# Fitting a minibinder to a serine-rich protein from Ceratocystis

The site on this Ceratocystis extracellular serine-rich protein poses a mixed chemical problem. Aromatic and aliphatic side chains lie among charged groups and exposed backbone, spread over helices, a strand and loops. A binder has to cover the greasy surface without depriving the polar atoms of partners.

Target sequence: MQFSLAVILAAATAMAAPTVEPPQTEAGTTHIVFVEFDRILPQNVAAKEGDHVWFRFGRGTNSIAEFEYGKPCIYKENGISSGVFETPEGKKHNSDAFVIDITSSDPIWYYNSYSNYCKAYLTVGSINSPENKDGSVSLMSIEALNAPKVDNPTELKGGTRKEKAE

Starting minibinder, 76 residues: GLDLREAQKKVIKDNPEFSDKEKVLQIWAIQDIYFEYKKTGDLEKAIDEKLAELKAAGESEPFLKAIEKAIKEVAQ

Computed backbone of the complex, before any changes:
Amino acid sequence: MQFSLAVILAAATAMAAPTVEPPQTEAGTTHIVFVEFDRILPQNVAAKEGDHVWFRFGRGTNSIAEFEYGKPCIYKENGISSGVFETPEGKKHNSDAFVIDITSSDPIWYYNSYSNYCKAYLTVGSINSPENKDGSVSLMSIEALNAPKVDNPTELKGGTRKEKAE
Amino acid sequence: GLDLREAQKKVIKDNPEFSDKEKVLQIWAIQDIYFEYKKTGDLEKAIDEKLAELKAAGESEPFLKAIEKAIKEVAQ
Repeated sequence: MQFSLAVILAAATAMAAPTVEPPQTEAGTTHIVFVEFDRILPQNVAAKEGDHVWFRFGRGTNSIAEFEYGKPCIYKENGISSGVFETPEGKKHNSDAFVIDITSSDPIWYYNSYSNYCKAYLTVGSINSPENKDGSVSLMSIEALNAPKVDNPTELKGGTRKEKAE
Repeated sequence: GLDLREAQKKVIKDNPEFSDKEKVLQIWAIQDIYFEYKKTGDLEKAIDEKLAELKAAGESEPFLKAIEKAIKEVAQ
């Protein structure tokens, strides 16, 4: 008969001393960002150090690249760049993803860096952009209305291409 | 015809009172209307359907009117 109320005082259990290990950081959250020719959704992602952002690419050909705040549609030298993702005809999304690791809470601004999409459709997004005037991705969408040019990298930087990410 | 960029610039220029987030939603709405118009050839229907969708989503009457006015003024 298991009537023991030792449950109430089981707090007296002697435990083997655990091996001291550094506190594990919690497994980071994976954020999915969808990149279309005319929109990036969600437009902003709130992410913390240790998180991952997976960019999934829609129909046609798309890419993302980082821009410096205030200069939408213009590649930031040595910023992140996915390279070009060409989605096979008939598929809604590319089977590959572009993945970046989040190493700080600093804002990152990026655009669809294929063809003229950023200038034609104001296709910008961000990670950790502030909600107020300075740094907001909404303001960068508006500023893209008057972007003087597009500057589109083709090389992979700052992340990895994950094949068959589904 | 409708010039997409001019309509988007016009809604922003004429309606400074909306938040930056609201301005982006208006820009996207004008873009959605533009693509539907290019597909069907029917601008008035494209406007009416998008505005009905936005009204059902809870957008205010001034928000909707700003979009419609900008498109119609650019399209004449």

All structures here are computed, and every gain, loss or tie is a prediction rather than a measurement.

The binder meets the site with two helices. The first carries Leu4, Arg5 and Lys9 toward the target's Lys119 to Tyr121 and Leu145. The second runs from Asp20, beside the target's Ser138 and Ile142, to Phe35, against the target's Phe37 and Tyr121. Each step makes replacements in the best design so far and is compared with it.

## Step 1: R5E and D32K

With R5E and D32K, the binder scores far below the starting design. Its Arg5 had donated hydrogen bonds to the backbone of the target's Lys119 and Ala120, which glutamate cannot do. Its Asp32 had formed a salt bridge with the target's Arg39, which lysine would probably repel. The variant has no reliable modelled position, so either charge reversal could be responsible, and both are dropped.

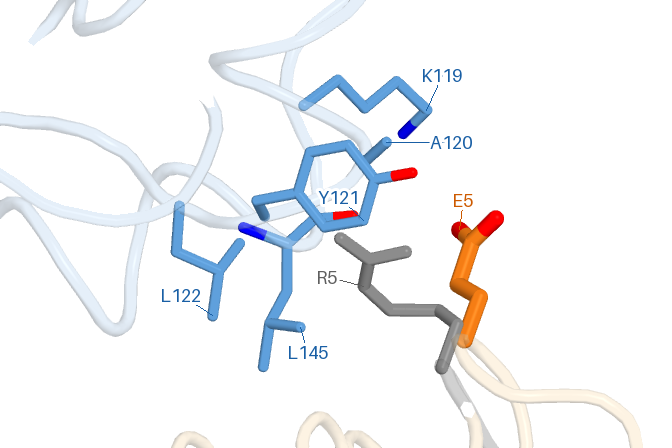
R5E near the target's Lys119, Ala120 and Leu145, with the old side chain gray, the new one orange and target residues blue. The close-ups each come from a single predicted structure, whose polar contacts are dashed; the discussion ignores those that don't recur across predictions.

## Step 2: D32E and F35L

The pair D32E and F35L scores below the starting design. Glutamate keeps the charge facing the target's Arg39 but lengthens its reach, while leucine removes the ring that lay against the target's Phe37 and Tyr121. Both sound conservative, yet the placement becomes uncertain, suggesting that shape matters here as well as chemical class. Neither is kept.

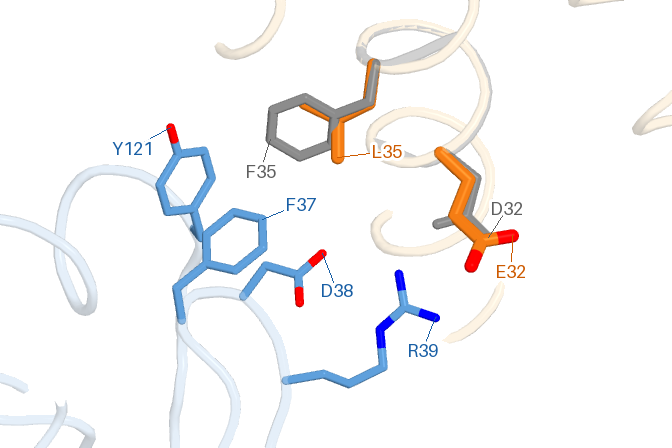
D32E and F35L overlaid on the earlier pose, by the target's Phe37, Arg39 and Tyr121.

## Step 3: Q8R and K9R

Introducing Q8R and K9R gives a design that scores far above the start. The binder's Gln8 only grazed the target, whereas Arg8 hydrogen-bonds to the target's Ala120 backbone and rests against Leu122. The binder's Arg9 keeps lysine's contact with the target's Leu145 and adds a hydrogen bond to Asn146.

Arginine's long stem and hydrogen-donating tip plausibly suit this patchwork surface, even though the binder's Arg5 loses its bonds to the Lys119 and Ala120 backbone. Both replacements carry forward.

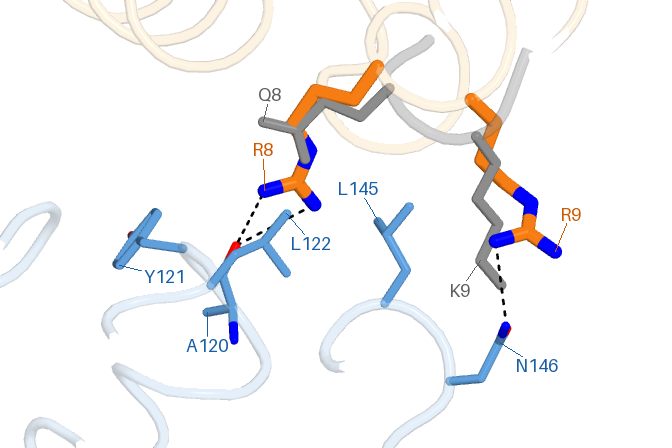
Q8R and K9R with the target's Ala120, Leu122, Leu145 and Asn146.

## Step 4: D32E and F35T

D32E combined with F35T scores far below the best design so far, and is discarded. Threonine is small and polar, so it could cover little of the target's Phe37 and Tyr121. With no dependable pose, and the salt bridge to the target's Arg39 also altered, that explanation remains an inference.

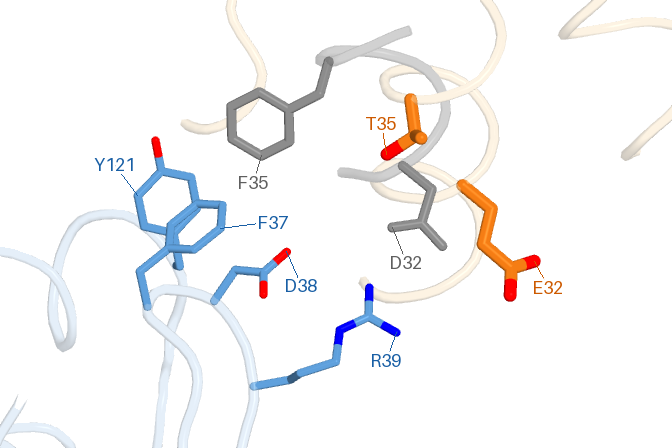
F35T and D32E beside the target's Phe37, Asp38, Arg39 and Tyr121.

## Step 5: R9G and Q31E

The variant carrying R9G and Q31E scores far below the best design so far. Glycine removes the side chain that reached the target's Leu145 and Asn146, and tends to loosen helices. Glutamate trades the binder's Gln31, a hydrogen-bond donor to the target's Asp38 backbone, for a negative charge beside an acid. No trustworthy pose emerges, and neither stays.

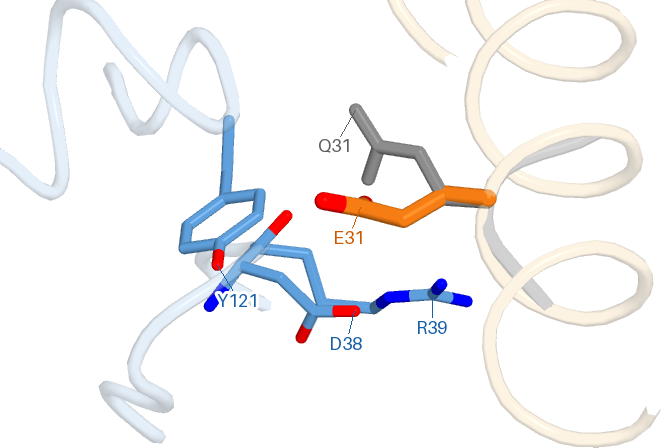
Q31E superimposed on the earlier pose, near the target's Asp38, Arg39 and Tyr121.

## Step 6: R5Y and I27R

R5Y with I27R also scores far below the best design so far. The binder's Arg5 had been hydrogen-bonding to the target's Leu145 backbone, and its Ile27 sat against the target's Leu122. A rigid ring may fit poorly at the first position, and a charge may be costly at the second. The binding mode is unresolved, and both are set aside.

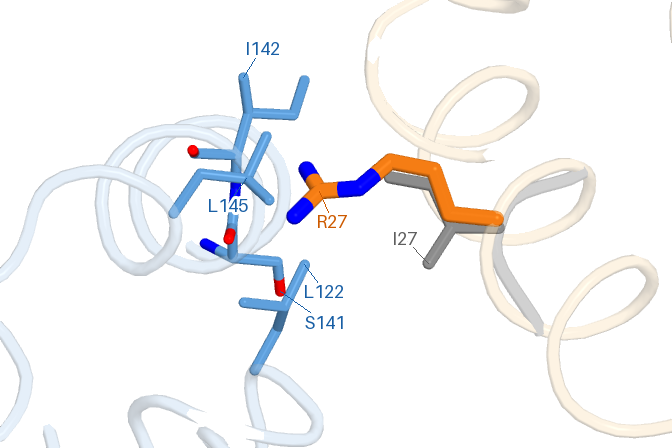
I27R on the earlier pose, among the target's Leu122, Ser141, Ile142 and Leu145.

## Step 7: R8D and Q31M

After R8D and Q31M, the design scores above the best so far. The binder's Asp8 gives up arginine's bond to the target's Ala120 and only brushes Leu122 and Leu145. The binder's Met31 exchanges a hydrogen bond to the target's Asp38 backbone for close contact with Asp38 and Tyr121.

A flexible nonpolar chain beside a tyrosine ring is a plausible source of the gain, though it is not tested alone. Arg8's hydrogen bond is evidently dispensable in this combination. Both replacements are retained.

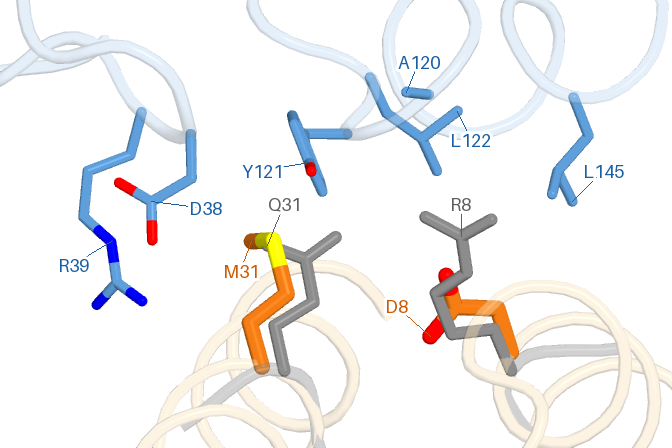
Q31M and R8D with the target's Asp38, Tyr121, Leu122 and Leu145.

## Step 8: R5K and Q26M

Making R5K and Q26M yields a binder that scores above the best design so far, and both carry forward. The binder's Arg5 had drifted to only slight contact, while Lys5 hydrogen-bonds to the target's Lys119 backbone. That bond may outweigh the closeness of the two positive charges. Binder position 26 makes no lasting target contact before or after, so contacts cannot explain any contribution from it.

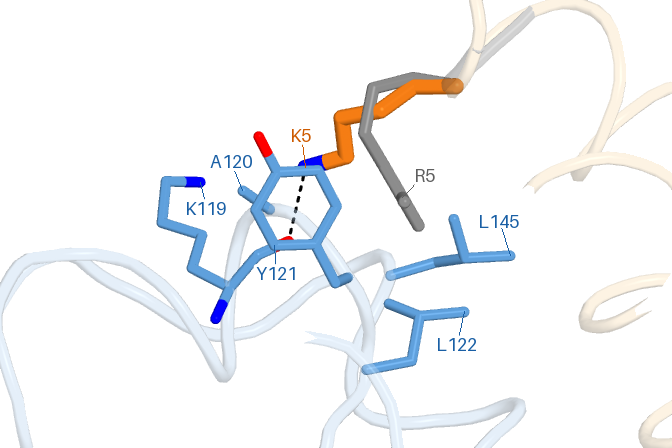
R5K near the target's Lys119, Ala120 and Leu145.

## Step 9: K5R and D8Q

K5R and D8Q, which restore two starting residues, score far below the best design so far and are not adopted. The binder's Arg5 still bonds to the target's Lys119 backbone and also touches Leu145. Its Gln8 remains as peripheral as aspartate was. These contacts do not explain the drop.

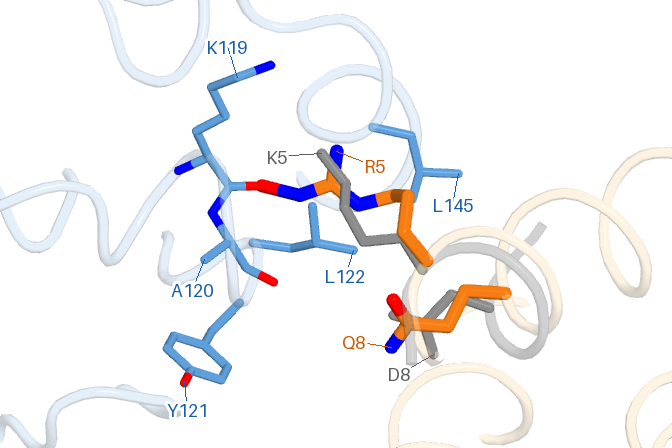
K5R and D8Q beside the target's Lys119, Leu122 and Leu145.

## Step 10: D20Y and W28Q

With D20Y and W28Q, the design scores far below the best so far. The binder's Trp28 had spread across the target's Arg39, Leu41 and Gln43, with a backbone hydrogen bond involving Arg39. Glutamine offers much less surface, and tyrosine may crowd the spot where the binder's Asp20 met the target's Ser138 and Ile142. The variant cannot be placed reliably, and both are dropped.

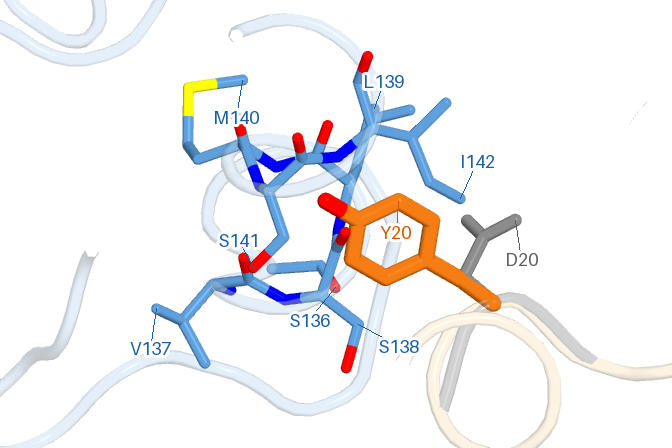
D20Y overlaid on the earlier pose, by the target's Ser138, Leu139 and Ile142.

## Step 11: L4G and F35L

The replacements L4G and F35L score far below the best design so far. The binder's Leu4 and Phe35 both leaned on the target's Tyr121, so shrinking them probably uncovers that ring from two sides. The resulting pose is too uncertain to confirm this, and the original residues remain.

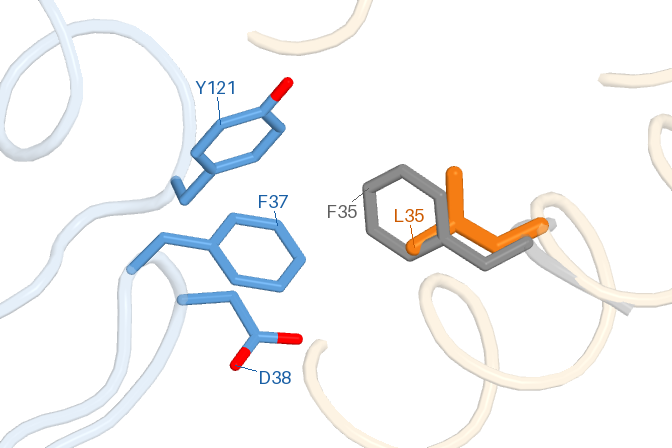
F35L placed on the earlier pose, with the target's Phe37, Asp38 and Tyr121.

## Step 12: D20E and F35M

Pairing D20E with F35M scores far below the best design so far. The binder's Glu20 keeps its contacts with the target's Ser138 and Ile142 and adds Leu139. The binder's Met35 still meets the target's Phe37 but loses Tyr121. That loss fits the pattern of earlier Phe35 replacements, although glutamate may share the responsibility. Neither is kept.

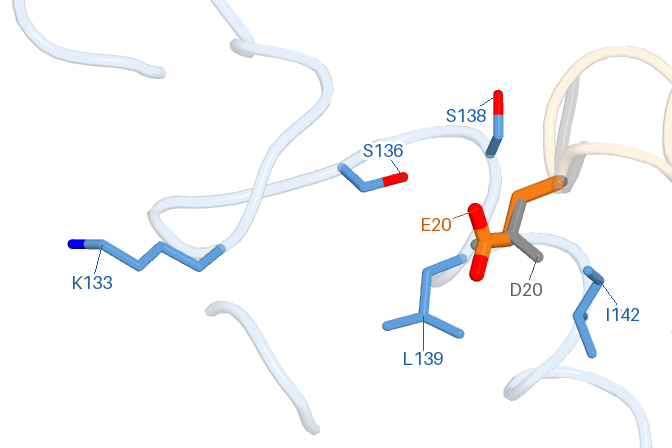
D20E near the target's Ser138, Leu139 and Ile142.

## Step 13: D8Q and R9K

D8Q together with R9K scores about level with the best design so far, which stays in place. The binder's Lys9 loses arginine's hydrogen bonds to the target's Leu145 backbone and Asn146. Meanwhile, the binder's Gln8 bonds to the target's Ala120 backbone and its Ile12 gains contact with Leu145, perhaps compensating. Since Gln8 is tolerated here, suspicion for step 9 shifts toward Arg5, without proof.

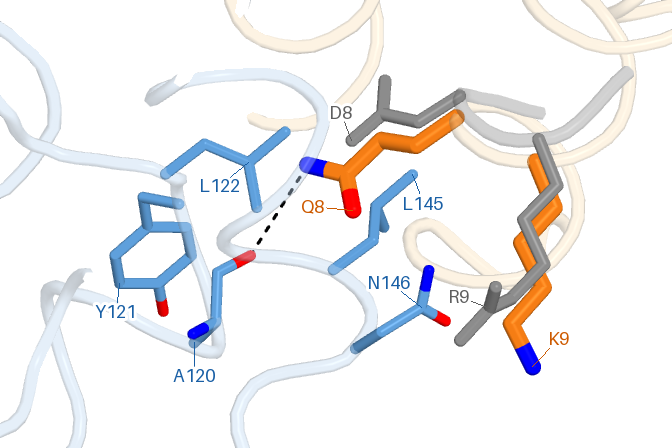
D8Q and R9K with the target's Ala120, Leu145 and Asn146.

## Step 14: K5Q and W28N

A binder bearing K5Q and W28N scores far below the best design so far, and neither replacement survives. Glutamine shortens and neutralizes the side chain that reached the target's Lys119 backbone. Asparagine is probably too small to span the target's Arg39, Leu41 and Gln43. No convincing pose is available to separate these effects.

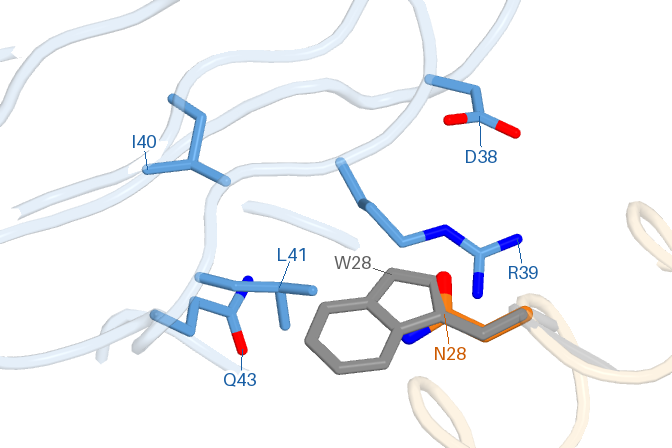
W28N superimposed on the earlier pose, beside the target's Arg39, Leu41 and Gln43.

## Step 15: V24N and D32S

V24N plus D32S scores far below the best design so far, and is discarded. Asparagine puts a polar group where the binder's Val24 rested on the target's Ser138. Serine relieves the binder's closeness in charge to the target's Asp38, but forfeits the salt bridge with Arg39. The placement is again uncertain, and either replacement could account for the loss.

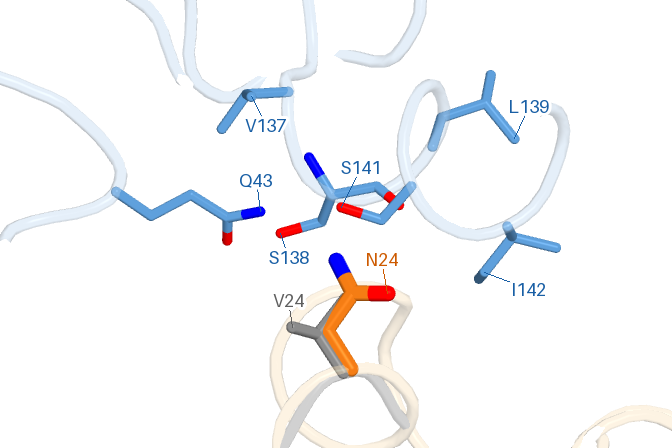
V24N on the earlier pose, near the target's Ser138, Leu139 and Ile142.

## The final design

The best design overall comes from step 8. It carries R5K, Q8D, K9R, Q26M and Q31M, scores far above the start, and has a confidently predicted interface.

Final sequence: GLDLKEADRKVIKDNPEFSDKEKVLMIWAIMDIYFEYKKTGDLEKAIDEKLAELKAAGESEPFLKAIEKAIKEVAQ

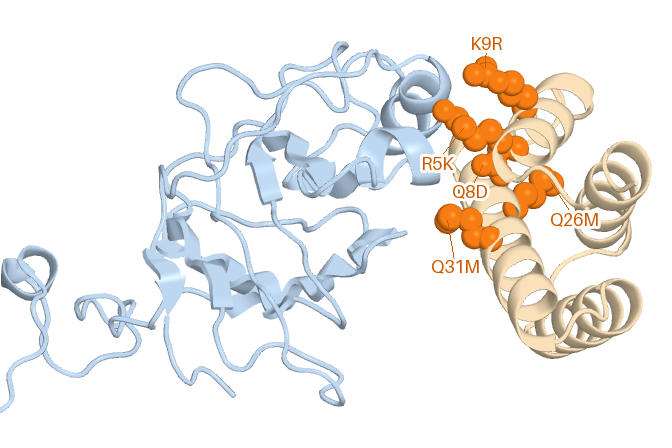
The whole final complex, with the target pale blue, the binder pale orange and side chains that differ from the start as orange spheres.

## What this target wants from a binder

The predictions favor nonpolar cover for the target's Tyr121, supplied by the binder's Leu4, Met31 and Phe35, with the Phe35 ring also meeting the target's Phe37. They favor a broad aromatic at binder position 28 across the target's Arg39, Leu41 and Gln43, and a short acid at position 32 facing Arg39. The binder's Ile12, Asp20, Lys23, Val24 and Ile27 complete the surface against the target's Leu122, Ser138 and Ile142.

On the binder's first helix, the preferred arrangement uses long hydrogen-bond donors: Lys5 toward the target's Lys119 backbone, and Arg9 toward Leu145 and Asn146. Position 8 accepts varied chemistry, and Lys9 is tolerated alongside Gln8.

The predictions argue against shrinking the binder's Trp28 or Phe35, replacing Asp32, putting glycine at positions 4 or 9, or adding charge at positions 27 or 31. Because every replacement came with a partner, these preferences are inferences from paired changes.